Substitutions in a nanobody against a DUF2796 domain-containing protein

The nanobody covered a surface formed mainly by strands of its target, a DUF2796 domain-containing protein from Gammaproteobacteria, where hydrophobic side chains lay among charged ones. All structures and effects described here were computed, and none was measured experimentally.

Target: MNSKHFAMLLLVPLATVALTPANGADESPPPSAASLKVTDRGPLIFIEFQAPVEAIAGASEGKLEGAAALEIAEGIIKKLRKIRPANTSSRAQCKILSGEAEARPSEDEEGDHRVDVMGMWVMECQKPPLLKYLDISLFKAMPAVNAIDAYYFSDTAQIFKRLTPASKRLSW

Starting nanobody: EVQLVESGGGLVQAGGSLRLSCVASGIIISSSPMAWYRQPPGNERDWVATILDENPFYADSVKGRFTVSRDNAKNTLYLQMNSLEPEDTATYYCWDPDKNIWGQGTLVTVSS

This is the structural model for those sequences.
């Protein structure tokens, strides 16, 4: 019996937010609009990028909708299909098996239509235990993207790091 | 007992289509990546396709011809294979990498 009814989430109290009160200093920053998910399953490593077109194109014109958003997304998708998404240690002996990119419709919190860009890559490593990091190389294709919230998932670890053009290594 | 069981293989002419099924029992596959591999005669297993959450991934040799999907209500992984070529001849296996469980395979033979 599948239930799509997501019960109203009783959010955990914000006590954890209060654990790092830097008196008007750094609170937890809002999530980046761009995200990267790395799923590590031994010899296969899956890399998934997602961001709204506005975040990739720059926010100078507000929301992008409809055919205009799709046209801009097509340009970004062409770049993503040509790019190597990350560099790795040669010791792990990794190669890219596949890479794709597409546009997907979505809605923001207000119910307004938007277009997200997805990039999806599969990497195969012959020495998986020697793979300890990815140096993300996506920023060069997307100069307006200043941060990517990166997540790494394996059988034994879950790691989060906000990447920037100056700090683009996701390690585990 | 935990099993993955493939079915749907057979003999088909080039240009034809087949749909493979992989039924899981003893595990739930809806929340994990699931993959299709194939082993051509006399060769090693090659990756074909993976579904991760709702995102499919394909080997370059099958893009545009094959579609991976799953039906969570039936706990079943599918591979729709269209425009089959003789080079697609292989034993096809499904794999749950989280549990490291392989099926027994189903043979697909594509005649020219």
């Amino acid at each position: 019996m599948n239930s799509k009814h997501f019960a109203m989430l009783l959010l955990v109290p914000l006590a954890t937010v209060a654990l790092t009160p830097a008196n008007g200093a750094d609170e937890s920053p809002p999530p980046s609009a761009a995200s990267l998910k790395v799923t590590d399953r031994g010899p296969l490593i899956f890399i998934e990028f997602q961001a709204p077109v506005e975040a990739i194109a720059g926010a100078s014109e507000g929301k992008l909708e409809g055919a205009a958003a799709l046209e801009i997304a097509e340009g970004i998708i062409k770049k993503l299909r040509k790019i190597r998404p990350a560099n790795t240690s040669s010791r792990a002996q990794c190669k890219i098996l596949s890479g794709e990119a597409e546009a997907r419709p979505s809605e923001d919190e207000e119910g307004d239509h938007r277009v997200d860009v997805m990039g999806m890559w599969v990497m195969e490593c012959q020495k998986p235990p020697l793979l300890k990091y990815l140096d993300i190389s996506l920023f060069k294709a997307m100069p307006a993207v200043n941060a990517i919230d990166a997540y790494y998932f394996s059988d034994t670890a879950q790691i989060f790091k906000r990447l920037t053009p100056a700090s683009k290594r996701l390690s585990w | 007992e935990v099993q993955l069981v493939e079915s749907g293989g057979g003999l088909v002419q080039a240009g034809g289509s087949l749909r493979l099924s992989c039924v899981a029992s003893g595990i739930i596959i809806s929340s994990s990546p699931m993959a299709w591999y194939r082993q051509p005669p006399g060769n090693e297993r090659d990756w074909v396709a993976t579904i991760l959450d709702e995102n499919p991934f394909y080997a370059d040799s099958v893009k545009g011809r094959f579609t991976v999907s799953r039906d969570n209500a039936k706990n079943t992984l599918y591979l729709q294979m269209n425009s089959l070529e003789p080079e697609d001849t292989a034993t096809y296996y499904c794999w749950d990498p989280d549990k490291n469980i392989w099926g027994q395979g189903t043979l697909v033979t594509v005649s020219s």

Residues were numbered sequentially along each chain, without an antibody numbering scheme. The starting nanobody was the first running best.

1. The first design carried N55→K/F57→W in CDR2. N55 had hydrogen-bonded to target E48 and R104 and touched target M120, while F57 had rested on target F46, E48 and M120 to V122. Computed binding went up, and this became the running best. K55 formed a salt bridge with target E48, despite lying near the positive R104, and W57 kept most of the ring contacts. Either the charge pair or the broader ring may have helped.

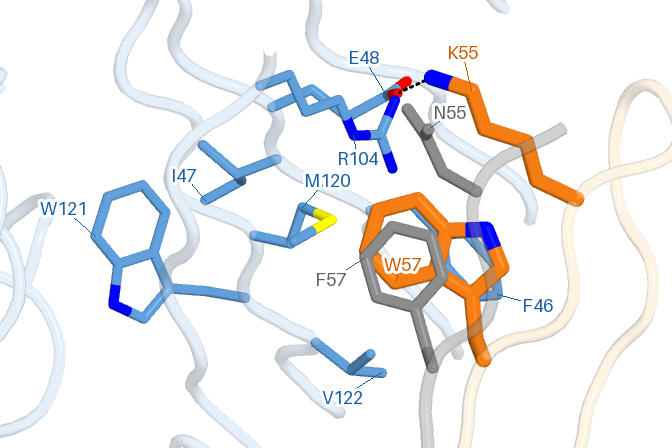
N55→K/F57→W with target F46, E48, R104, M120 and V122; old side chains are gray, new ones orange and target residues blue. Only one of the repeated predictions is pictured each time, with dashes for its possible hydrogen bonds; only those that persist from model to model count as bonds in the text.

2. W57→F/D98→N changed the ring lying on target F46, E48, M120 and V122, and the CDR3 aspartate paired with target R41. The model found this design much less likely to bind. F57 lacked the contact with target E48, and the neutral N98 only grazed R41. The lost salt bridge was a plausible cause, though the smaller ring could have contributed.

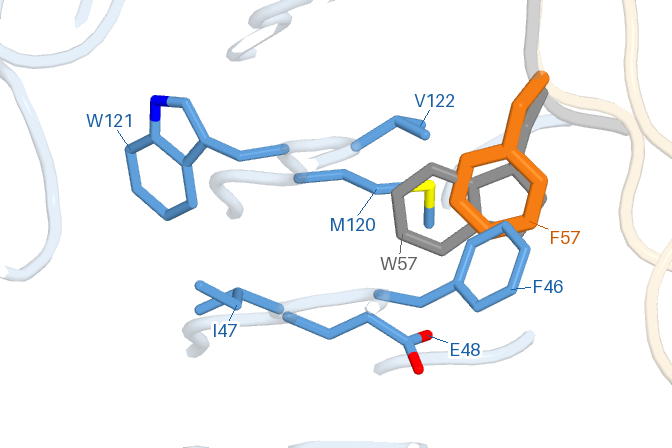
W57→F with target F46, E48, M120 and V122.

3. D53→R/D98→L replaced two aspartates, in CDR2 and CDR3, that formed salt bridges with target K37 and R41 respectively. The pair was predicted to be very harmful, and no reliable pose emerged. Removing both acids and adding a positive charge probably suited this basic part of the target poorly.

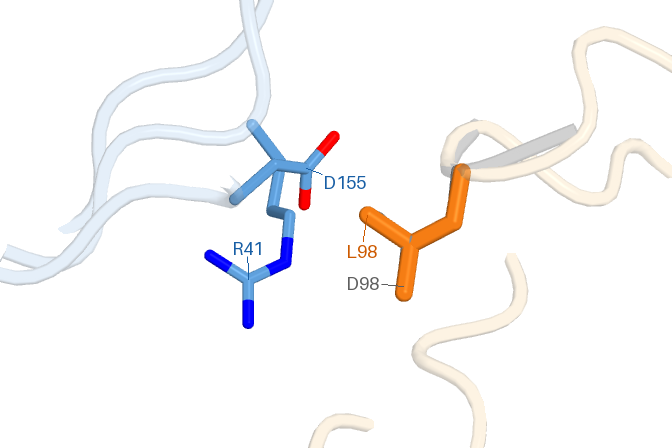
D98→L with target R41 and D155, the variant overlaid on the earlier design's pose.

4. L52→K altered a CDR2 leucine that lay against target T39 and F46. Computed binding went down sharply. The lysine kept both contacts and gained a salt bridge with target E48, but came close to target K37. Repulsion and the cost of placing a charge beside an aromatic ring may have outweighed the new pairing.

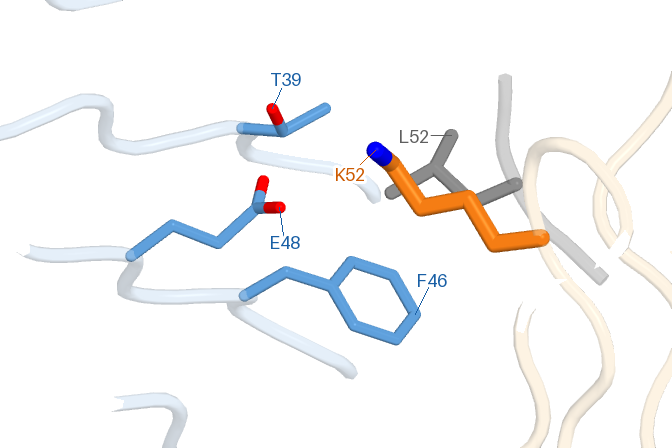
L52→K with target T39, F46 and E48.

5. In CDR3, P97→I replaced a proline that only brushed target R41 in the running best. The substitution was predicted to be helpful and was carried forward. I97 packed against that arginine, and the added nonpolar contact may explain the gain, which came despite loss of the salt bridge from binder D53 to target K37.

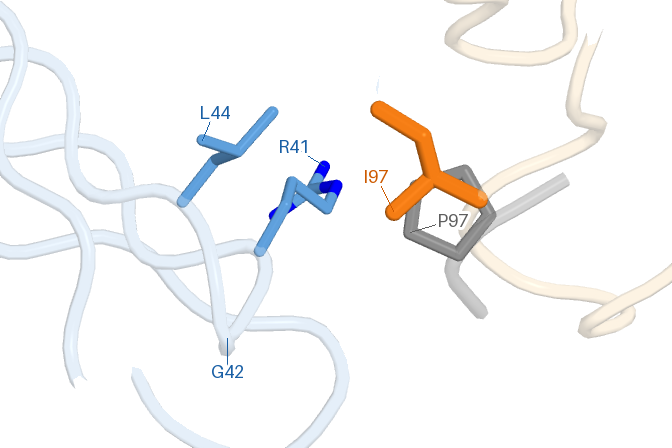
P97→I with target R41, G42 and L44.

6. W57→H changed only the tryptophan covering target F46, E48, M120 and V122. By the model, the design was far less likely to bind. Of those four residues, histidine reached just F46 and V122, suggesting that a smaller, more polar ring covered this largely hydrophobic patch poorly.

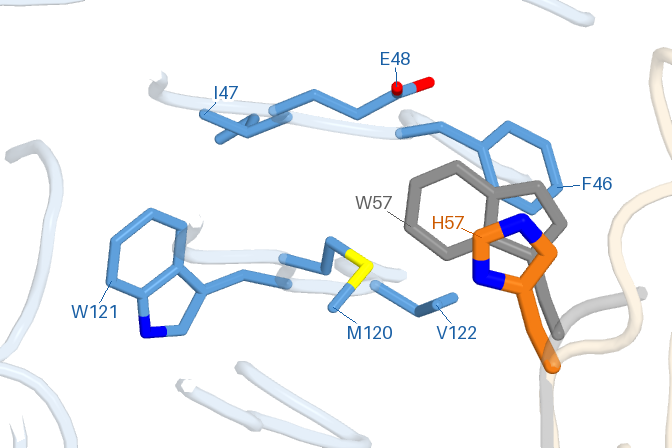
W57→H with target F46, E48, M120 and V122.

7. L52→F/Y58→F combined two CDR2 substitutions, at the leucine on target T39 and F46 and at a tyrosine whose backbone hydrogen-bonded to target S98. Computed binding went down. F58 kept the backbone bond, while F52 additionally reached target R41 and binder P33 lost its contact there. Crowding by the new ring was possible, but neither substitution was tested alone.

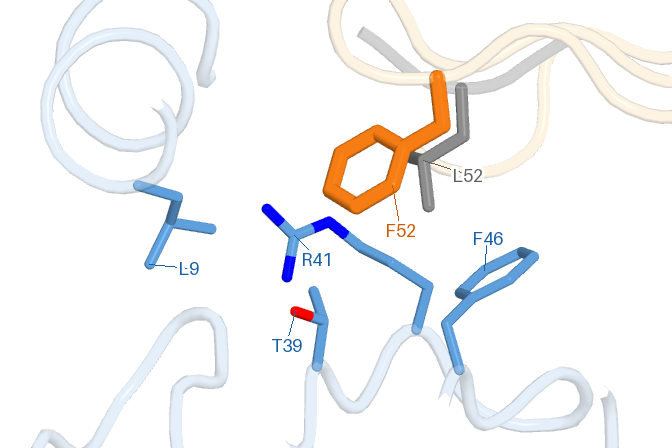
L52→F with target T39, R41 and F46.

8. I97→L exchanged the isoleucine resting on target R41 for its isomer. This was predicted to be harmless but no improvement, so the running best kept isoleucine. Leucine touched target R41 and L44, and either branched hydrophobic side chain appeared adequate.

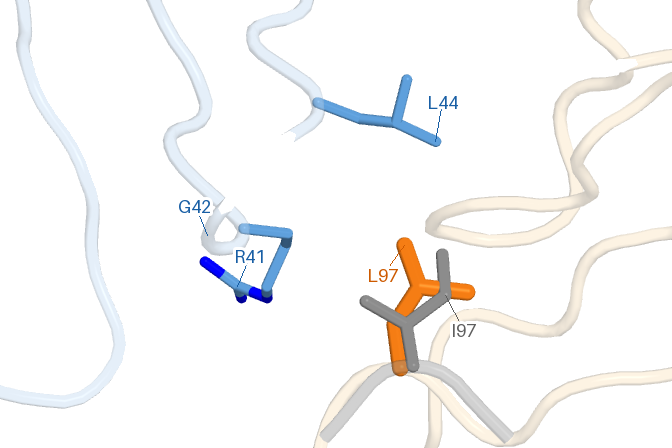
I97→L with target R41, G42 and L44.

9. Y58→E put an acid at the position whose backbone bonded to target S98. Computed binding stayed about level, and the substitution was not retained. The bond survived, consistent with a position that contributed through its main chain and depended little on its side chain.

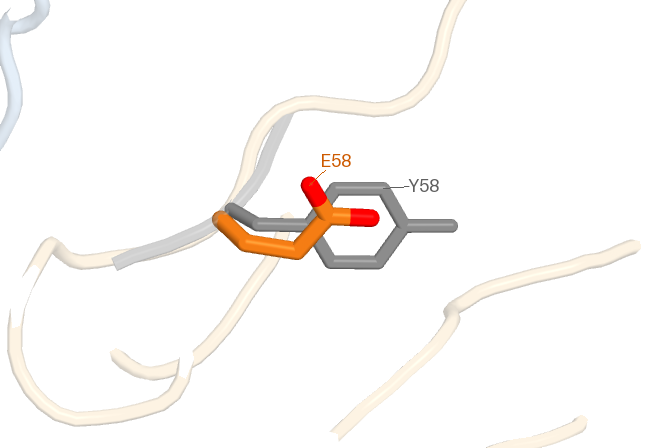
Y58→E, with no target residue near enough to be drawn.

10. K55→R replaced the lysine paired with target E48. The design was about as likely to bind by the model, and lysine stayed in the running best. Arginine formed the same salt bridge, so the positive charge seemed to matter more than the group carrying it.

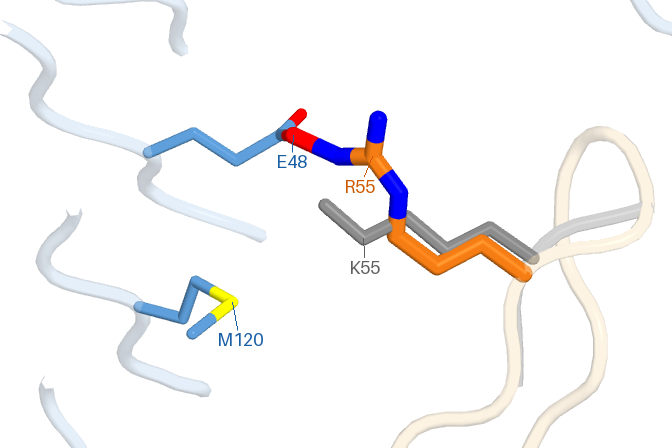
K55→R with target E48 and M120.

11. P33→K/A59→Y changed a CDR1 proline lying on target R41 and a CDR2 alanine at the fringe of target S98. Together they were predicted to be very harmful, and the nanobody adopted a different pose. K33 touched target F46 and paired with E48 but sat near the positive K37, while Y59 scarcely reached target L97. Either substitution could have displaced the binder.

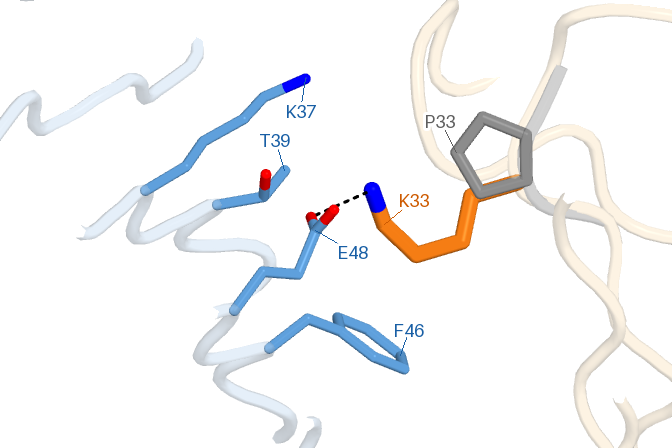
P33→K with target K37, T39, F46 and E48, the old binder overlaid on the new pose.

12. T50→Y/D53→S altered two CDR2 residues: a threonine against target F46 and an aspartate that by then only skimmed target A7 and K37. Computed binding went down steeply, and the model could not place the nanobody with confidence. Tyrosine may have been too bulky for the threonine's space, although its effect was not isolated.

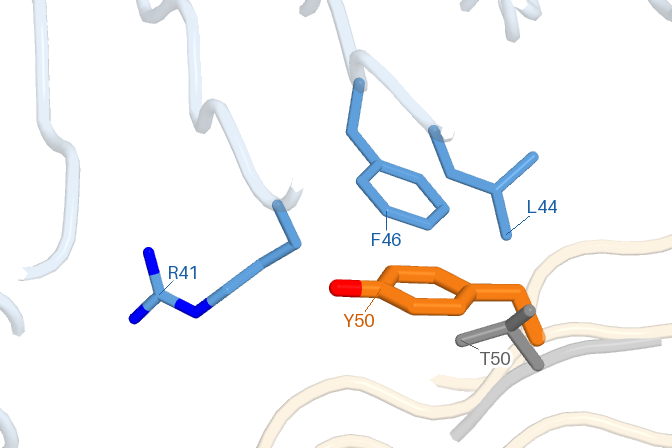
T50→Y with target R41, L44 and F46, the variant overlaid on the earlier design's pose.

13. T50→V swapped a hydroxyl for a methyl group on the threonine touching target F46. It was predicted to be harmful. Valine still packed there, and although binder D60 lost a hydrogen bond to target S98, other contacts were gained. The contacts did not clearly explain the decline.

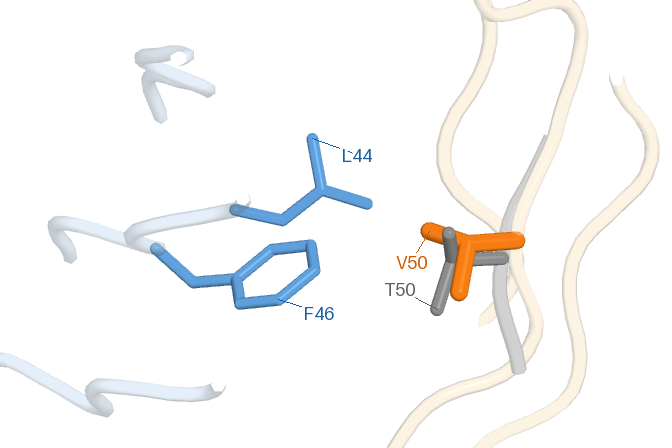
T50→V with target L44 and F46.

14. D53→E/K55→P lengthened the acid loosely facing target A7 and K37 and removed the lysine paired with target E48. The model rated the design much less likely to bind. Neither new residue held a stable contact with the target. Loss of the salt bridge, or strain from proline in CDR2, could have accounted for this.

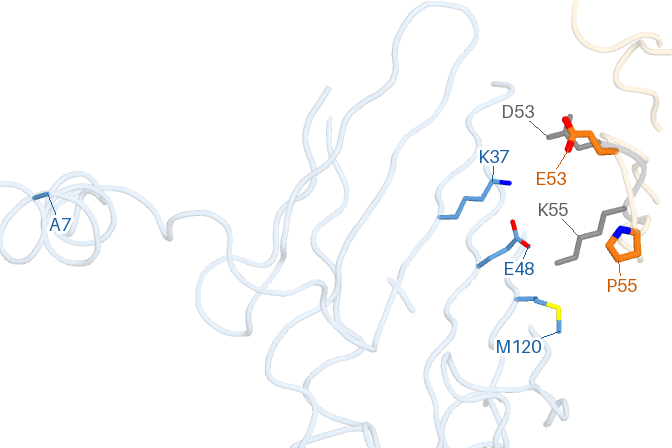
D53→E/K55→P with target A7, K37, E48 and M120.

15. T50→Y/L52→M replaced two residues that both lay on target F46, the leucine also touching T39. The combination was predicted to be very harmful and gave no dependable pose. Both designs containing Y50 had now behaved this way, which pointed to excess bulk there without clearing the partner substitutions.

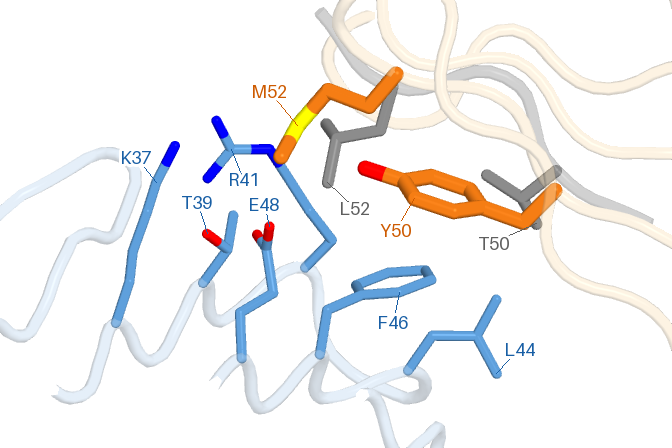
T50→Y/L52→M with target T39, R41, L44 and F46, among others.

16. A59→L enlarged the alanine that hardly reached target S98. Computed binding went up, and the design became the running best. L59 packed against target L97, and the neighboring binder D60 gained a hydrogen bond to the backbone of target G99. Leucine probably covered a hydrophobic spot that alanine had been too short to reach.

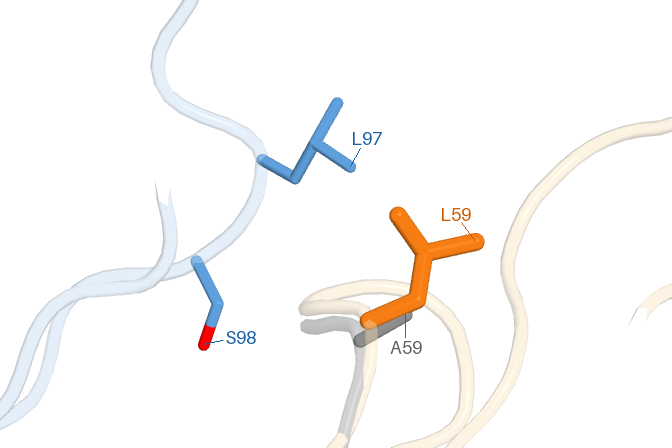
A59→L with target L97 and S98.

17. L59→F placed a ring where the leucine met target L97. By the model, this design was less likely to bind, and leucine was kept. Phenylalanine preserved the contact, but binder D60 lost its hydrogen bond to target S98. The rigid ring may have fitted this edge less well.

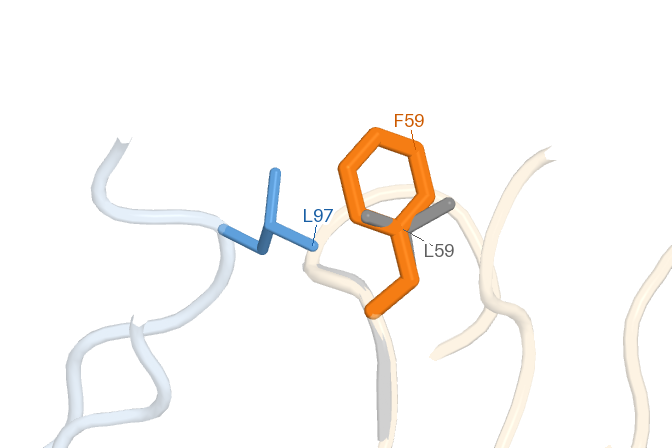
L59→F with target L97, the old binder overlaid on the new pose.

The best design overall was design 16, which carried N55→K/F57→W/A59→L/P97→I. It had a confidently modelled interface and was predicted to be far more likely to bind than the starting nanobody.

Final nanobody: EVQLVESGGGLVQAGGSLRLSCVASGIIISSSPMAWYRQPPGNERDWVATILDEKPWYLDSVKGRFTVSRDNAKNTLYLQMNSLEPEDTATYYCWDIDKNIWGQGTLVTVSS

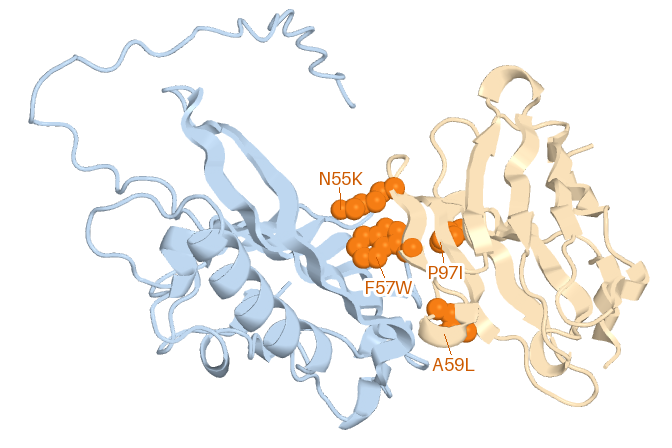
The whole final complex, with the target pale blue, the binder pale orange and side chains that differ from the start as orange spheres.

The predictions favored hydrophobic cover for target F46, M120, V122 and L97, supplied by binder W47, L52, W57 and L59, with threonine at position 50. Around this core they favored matched charges: lysine or arginine at binder 55 for target E48, and aspartate at binder 98 for target R41. Binder D53 paired with target K37 only intermittently. Isoleucine or leucine suited binder 97, although its packing on target R41 was not evident in the final model. Binder D60, K63 and the backbone of residue 58 made polar contacts along target S98 to E100, and the side chain at 58 appeared tolerant of change.

The predictions disfavored histidine at binder 57, lysine at 52, valine at 50 and phenylalanine at 59. With less certainty, because they came from paired substitutions, they also argued against tyrosine at 50, proline at 55, loss of the acid at 98 and further positive charge near target K37.